# Designing a minibinder against a DUF488 family protein

A lone tyrosine stands among the arginines of a loop-rich site on our target, a DUF488 family protein from Oricola. Facing it is a helical minibinder of 89 residues.

Target sequence: MGKEVTARIRTKRAYRAARVSDGRRILVDRIWPRGMTQDRLRIAEWAKEIAPSDELRRWFGHDPAKWDRFRASYFRELDGMPDEISRILGLLDEGPITLVYGAKNEMHNNAVALAEYLEEKMREQETAAGRSGHPSCFLRPWEAAPQASSGTDAHGRAFGRARHNR

Starting binder: GFSVDPNSFDGVLARYRYYKRNGLLPPNFEEQYKEFKERLRKIAGESEDEYDDDDFIDDLEDFIEMLEDNKEDPEDIAFFKSLLDYAKQ

Structure prediction before any mutation:
Amino acid sequence: MGKEVTARIRTKRAYRAARVSDGRRILVDRIWPRGMTQDRLRIAEWAKEIAPSDELRRWFGHDPAKWDRFRASYFRELDGMPDEISRILGLLDEGPITLVYGAKNEMHNNAVALAEYLEEKMREQETAAGRSGHPSCFLRPWEAAPQASSGTDAHGRAFGRARHNR
Amino acid sequence: GFSVDPNSFDGVLARYRYYKRNGLLPPNFEEQYKEFKERLRKIAGESEDEYDDDDFIDDLEDFIEMLEDNKEDPEDIAFFKSLLDYAKQ
């Protein structure tokens, strides 16, 4: 009984057929998938605000060599949206969710990164519910590189969002 | 009334089926390429100078993926796959 746990958070390309087993389908791109209609996508919502910033998306350009830096930068953006993350995690009370996306690279895209982030937040909530708030319980893995945040100029632009002061 | 959105992938499929049923498909790959590139360009909202052959190939691949995953008529899928092969040469 329950010998294989079905993933509660899944990802699926927009151009693949929607299935009942997808559960609640959420489009997580900022741009609507070309050629698709609402009837074909069968999404419950379009969560545009959870998508990577335009600046980060353009910097990434779906370049696999930039995947680790994209992921880290996107996680930092998601840290700034705790209410939206909590809302999406709450949808799991009603069954599995599927993050719908348009990118051709199925392994290195924003939906995969978002799924990883949500899974980590789920584990944090489960640990906090089972144990008291220990200070070390709030460390996030993607914040493990303090040298990237040095105050030295010309260093530490880890995102594609380098804002030049004018 | 309700109709298929002509500016969607479902609209492209409906247009193809109308052409096939009525004997109106363009007679060769070159004419077919021109017709369906124009259809996909309009869906993308792009002007002719902004929508190149690589853009067409990308959109056609996504369209074919939709047809395959929805288990559309194999003859219709084969037509668009042949058109994709033509576009890639």
């Amino acid at each position: 009984m329950g010998k294989e746990v079905t993933a509660r958070i899944r990802t699926k390309r927009a151009y693949r057929a929607a299935r009942v087993s997808d559960g609640r389908r959420i489009l997580v791109d900022r741009i609507w998938p070309r050629g698709m209609t609402q009837d074909r996508l069968r999404i419950a919502e379009w969560a545009k605000e959870i998508a990577p910033s335009d600046e980060l998306r353009r910097w990434f350009g779906h370049d696999p060599a930039k995947w680790d830096r994209f992921r880290a930068s996107y996680f930092r953006e998601l840290d700034g949206m705790p209410d939206e993350i909590s809302r999406i995690l709450g949808l799991l009370d009603e069954g599995p969710i599927t993050l719908v996306y348009g990118a051709k690279n199925e392994m290195h895209n924003n939906a995969v990164a978002l799924a990883e982030y949500l899974e980590e937040k789920m584990r944090e909530q489960e640990t906090a519910a089972g144990r008291s708030g220990h200070p070390s319980c709030f460390l996030r893995p993607w914040e493990a590189a303090p040298q990237a945040s040095s105050g030295t100029d010309a260093h530490g632009r880890a995102f594609g969002r380098a804002r030049h002061n004018r | 009334g309700f109709s298929v959105d002509p500016n969607s992938f479902d609209g492209v499929l409906a247009r193809y089926r109308y052409y096939k049923r009525n004997g109106l498909l363009p007679p060769n790959f070159e004419e077919q390429y021109k017709e369906f590139k124009e259809r996909l360009r309009k869906i993308a909202g792009e002007s002719e100078d902004e929508y190149d052959d690589d853009d067409f190939i990308d959109d056609l691949e996504d369209f074919i993926e939709m047809l395959e995953d929805n288990k559309e008529d194999p003859e219709d899928i084969a037509f668009f796959k042949s058109l994709l092969d033509y576009a890639k040469q």

Every structure and verdict here reflects a computer model's picture of the interface, and none was measured in a lab. Each round makes one mutation in the incumbent, the best design so far, and only an advantageous mutation is carried forward.

## Round 1

Q: What happens on changing binder aspartate 58 to glutamate, in helix 3?

A: The mutation is predicted to be damaging. Glu58 keeps the packing and backbone hydrogen bond with target Lys104 and adds salt bridges to target Arg163 and Arg166. Elsewhere, binder Asp10 stops resting against target Arg40. These contacts do not clearly explain the setback.

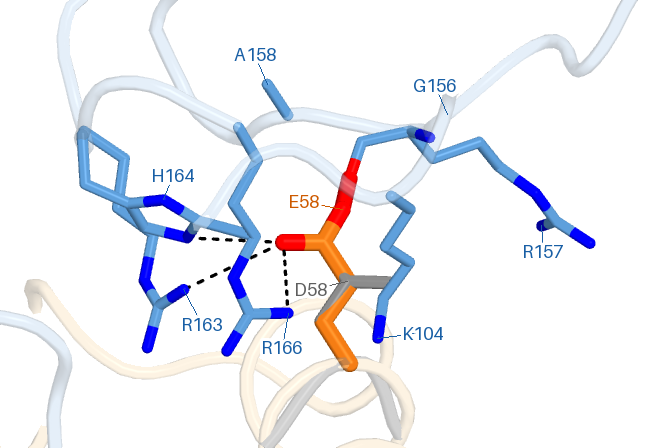
Aspartate 58 to glutamate, with the old side chain gray, the new one orange, and target residues including Lys104, Arg163 and Arg166 blue. Dashes in these pictures mark polar contacts in a single prediction; the text goes by what most predictions agree on, which may be fewer bonds.

## Round 2

Q: How does isoleucine 43 to leucine, in binder helix 2, fare?

A: It is predicted to be severely damaging. Ile43 only grazes target Gly35, yet the variant cannot be placed reliably on the target. So slight a contact explains little; perhaps isoleucine's shape supports the binder's own fold.

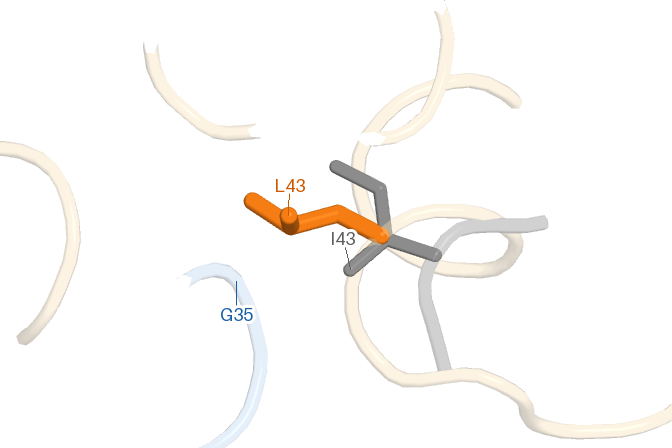
Isoleucine 43 to leucine, with target Gly35.

## Round 3

Q: What about aspartate 10 to methionine, in binder helix 1?

A: The prediction is highly damaging. Asp10 lies against target Arg40 and forms a salt bridge with it. Methionine cannot pair charges, which may be why no dependable binding arrangement emerges.

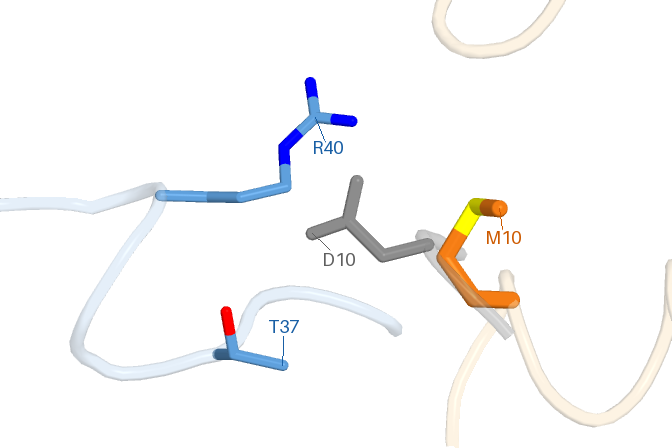
Aspartate 10 to methionine, with target Thr37 and Arg40.

## Round 4

Q: What follows from methionine 66 to arginine, in binder helix 3?

A: A strongly damaging effect is predicted. Met66 nestles against target Met36 and Arg40, whereas the variant has no convincing placement. A positive charge probably sits poorly between a nonpolar side chain and another positive charge.

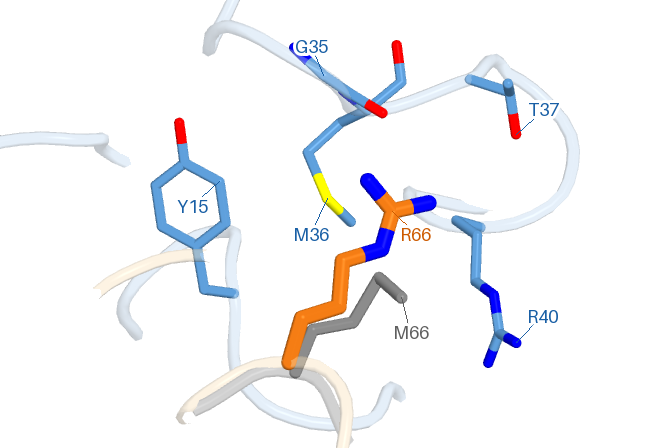
Methionine 66 to arginine, with target Tyr15, Met36 and Arg40.

## Round 5

Q: How does the binder respond to aspartate 59 to lysine, in helix 3?

A: This is predicted to be very damaging. Asp59 forms a salt bridge with target Arg34, and with lysine the binder's position becomes uncertain. Reversing the charge likely turns attraction into repulsion.

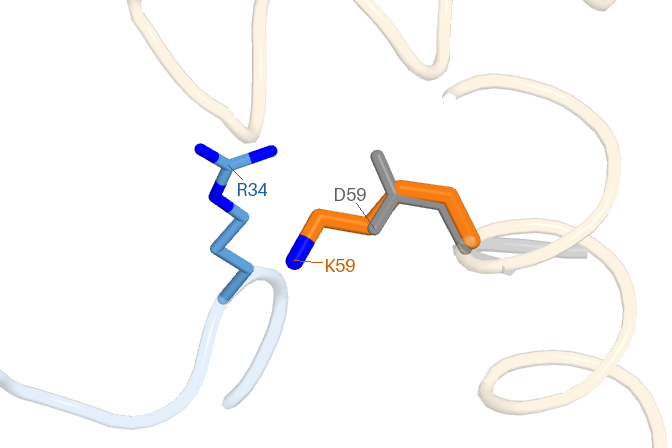
Aspartate 59 to lysine, with target Arg34.

## Round 6

Q: What does aspartate 69 to leucine do in binder helix 3?

A: It comes out as severely damaging in the prediction. Leu69 still leans on target Arg16 and also reaches target Tyr15, and packing grows elsewhere. However, binder Asp58 and Glu61 both lose hold of target Lys104. That loss, along with removing a negative charge near Arg16, may outweigh the gains.

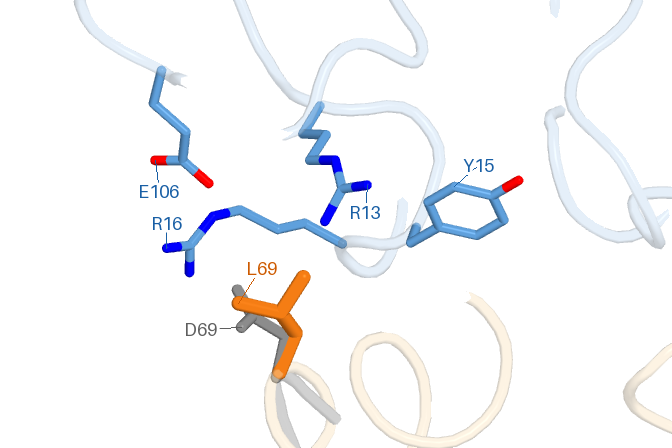
Aspartate 69 to leucine, with target Arg13, Tyr15 and Arg16.

## Round 7

Q: And glutamate 65 to glycine, in the same binder helix?

A: The change is predicted to be highly damaging. Glu65 forms salt bridges with target Arg13 and Arg16 and lies against target Tyr15; glycine makes no lasting contact. Binder Met66 also parts from target Met36, amid other packing shifts. Glycine's flexibility may further weaken the helix.

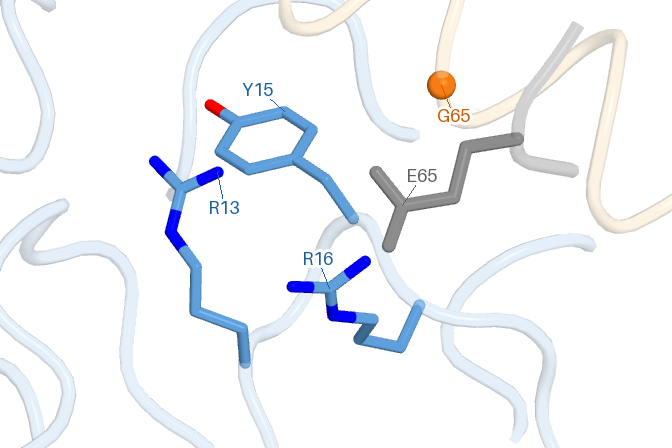
Glutamate 65 to glycine, with target Arg13, Tyr15 and Arg16.

## Round 8

Q: What comes of aspartate 62 to asparagine, in binder helix 3?

A: It is predicted to be strongly advantageous, and the variant becomes the incumbent. Salt bridges to target Arg13 and Lys104 become hydrogen bonds, packing against target Tyr15 remains, and binder Phe9 gains contact with target Met36. A neutral amide may be easier to shield from water beside the tyrosine ring while still engaging both partners.

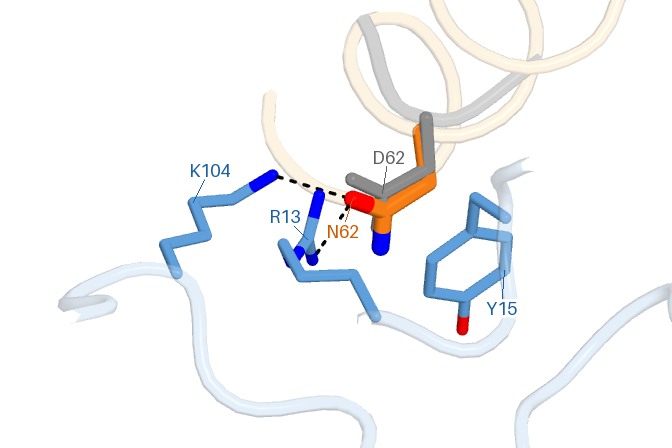
Aspartate 62 to asparagine, with target Arg13, Tyr15 and Lys104.

## Round 9

Q: How does alanine 44 to leucine, in binder helix 2, compare with the incumbent?

A: The predicted effect is damaging. Ala44 just brushes target Arg34, while leucine presses against it. Binder Phe2 gains contact with target Asp39, but binder Phe9 loses target Met36. The extra bulk may nudge the interface out of its better fit.

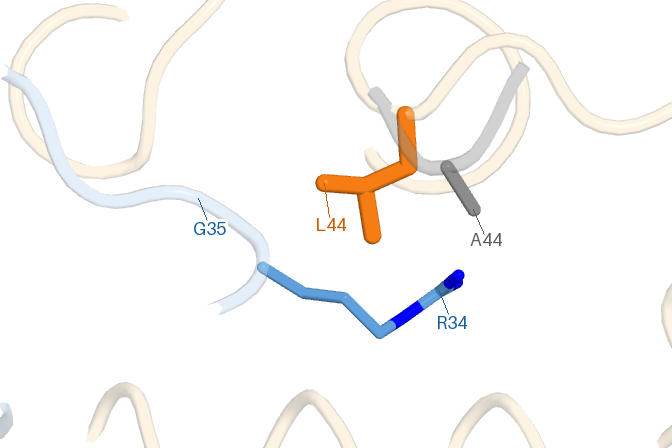
Alanine 44 to leucine, with target Arg34 and Gly35.

## Round 10

Q: What happens with aspartate 69 to asparagine, in binder helix 3?

A: This mutation is predicted to be very damaging. In the incumbent, Asp69 touches target Arg16 and hydrogen-bonds to the backbone of target Ala17. Asn69 stays against Arg16 but bonds to the backbone of target Tyr15 instead, and binder Phe9 loses target Met36. As with leucine, the missing negative charge may matter.

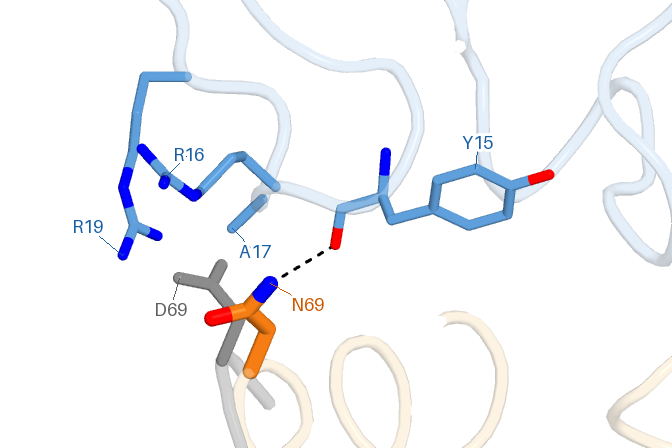
Aspartate 69 to asparagine, with target Tyr15, Arg16 and Ala17.

## Round 11

Q: Where does aspartate 10 to lysine, in binder helix 1, lead?

A: To a severely damaging prediction. The salt bridge to target Arg40 can no longer form, and no trustworthy complex emerges. Together with the methionine result, this suggests that Arg40 needs an acidic partner here.

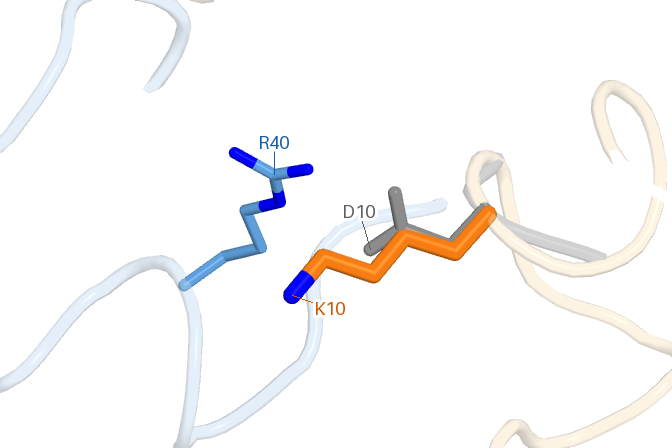
Aspartate 10 to lysine, with target Arg40.

## Round 12

Q: What is the effect of asparagine 70 to lysine, in binder helix 3?

A: Lysine is predicted to be highly damaging. Asn70 hydrogen-bonds to target Arg40, whereas the variant finds no clear seat on the target. Lysine's charged tip cannot accept that bond and probably repels the arginine.

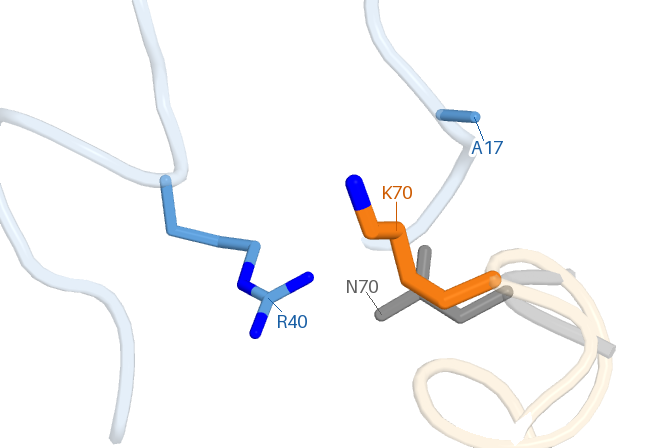
Asparagine 70 to lysine, with target Ala17 and Arg40.

## Round 13

Q: How about phenylalanine 9 to leucine, in binder helix 1?

A: The swap is predicted to be strongly damaging. Phe9 lies against target Tyr15, Arg34, Gly35 and Met36. Leucine keeps Tyr15 and Gly35, including the hydrogen bond between backbones at Gly35, but loses Arg34 and Met36. The broad ring seems to fill space that leucine cannot.

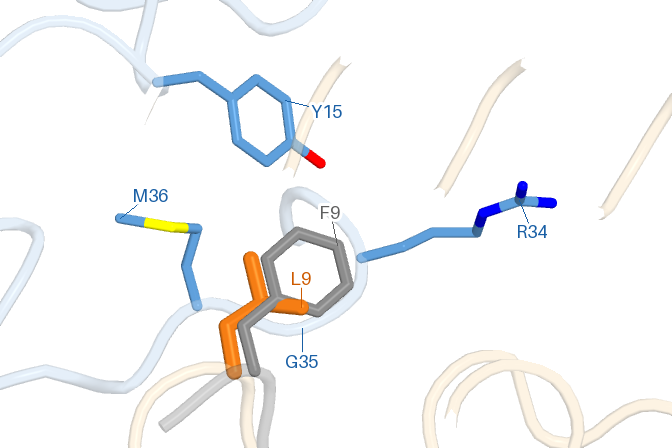
Phenylalanine 9 to leucine, with target Tyr15, Arg34, Gly35 and Met36.

## Round 14

Q: What results from aspartate 69 to arginine, in binder helix 3?

A: A very damaging outcome is predicted. Asp69 engages target Arg16 and the backbone of target Ala17, but with arginine the complex cannot be modelled with confidence. Repulsion from Arg16 is plausible, and every replacement tried here removes the negative charge.

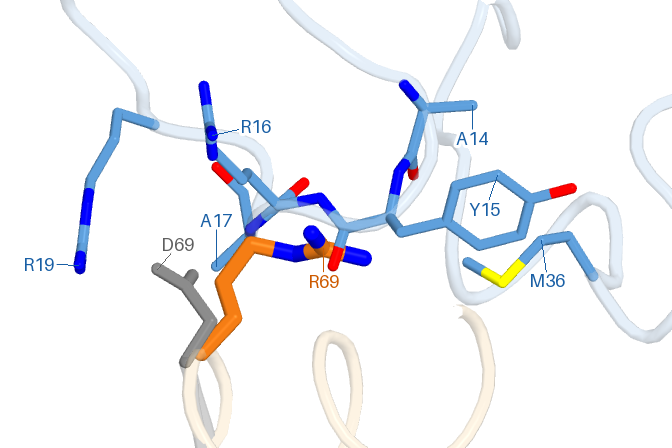
Aspartate 69 to arginine, with target Arg16, Ala17 and Arg19.

## Round 15

Q: What does glutamate 46 to leucine do in a binder loop?

A: It is predicted to be advantageous and is kept. Although Glu46 pairs with target Arg34 in the starting design, it has no persistent target contact in the incumbent, so its charge may be dispensable. Leu46 only skims Arg34, which does little to explain the gain.

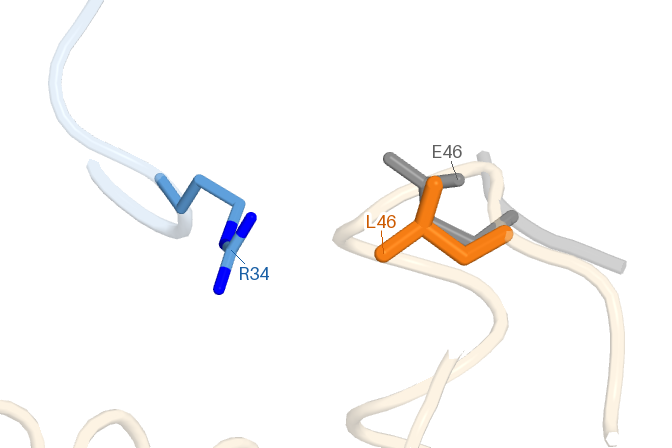
Glutamate 46 to leucine, with target Arg34.

## What this target wants

The best design combines aspartate 62 to asparagine with glutamate 46 to leucine. It is predicted to be far better than the start, with a confidently modelled interface.

Final binder: GFSVDPNSFDGVLARYRYYKRNGLLPPNFEEQYKEFKERLRKIAGLSEDEYDDDDFIDDLENFIEMLEDNKEDPEDIAFFKSLLDYAKQ

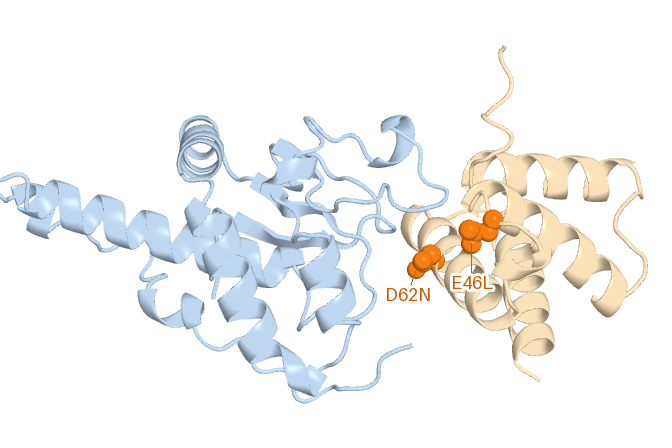
The final complex, with the target pale blue, the binder pale orange, and the changed side chains, Leu46 and Asn62, as orange spheres.

The predictions favor a binder that meets the target's positive charges with well-placed acids: Asp10 at target Arg40, Asp59 at target Arg34, Glu65 at target Arg13 and Arg16, and Asp69 beside target Arg16. Binder Glu61 and Glu72 add salt bridges, though no round tests them. Neutral amides suit binder positions 62 and 70, with asparagine far preferable to aspartate at 62.

For packing, the predictions favor the binder's aromatic Phe9 against target Tyr15, Gly35 and Met36, and its nonpolar Met66 against target Met36 and Arg40. They also prefer binder Ile43, a small Ala44, Leu46 and the shorter acid at position 58.

They disfavor positive side chains facing the target's arginines, stripping the side chain from binder position 65, and shrinking Phe9. Added contacts alone are a poor guide, since several variants gain them, lose established ones and fare worse.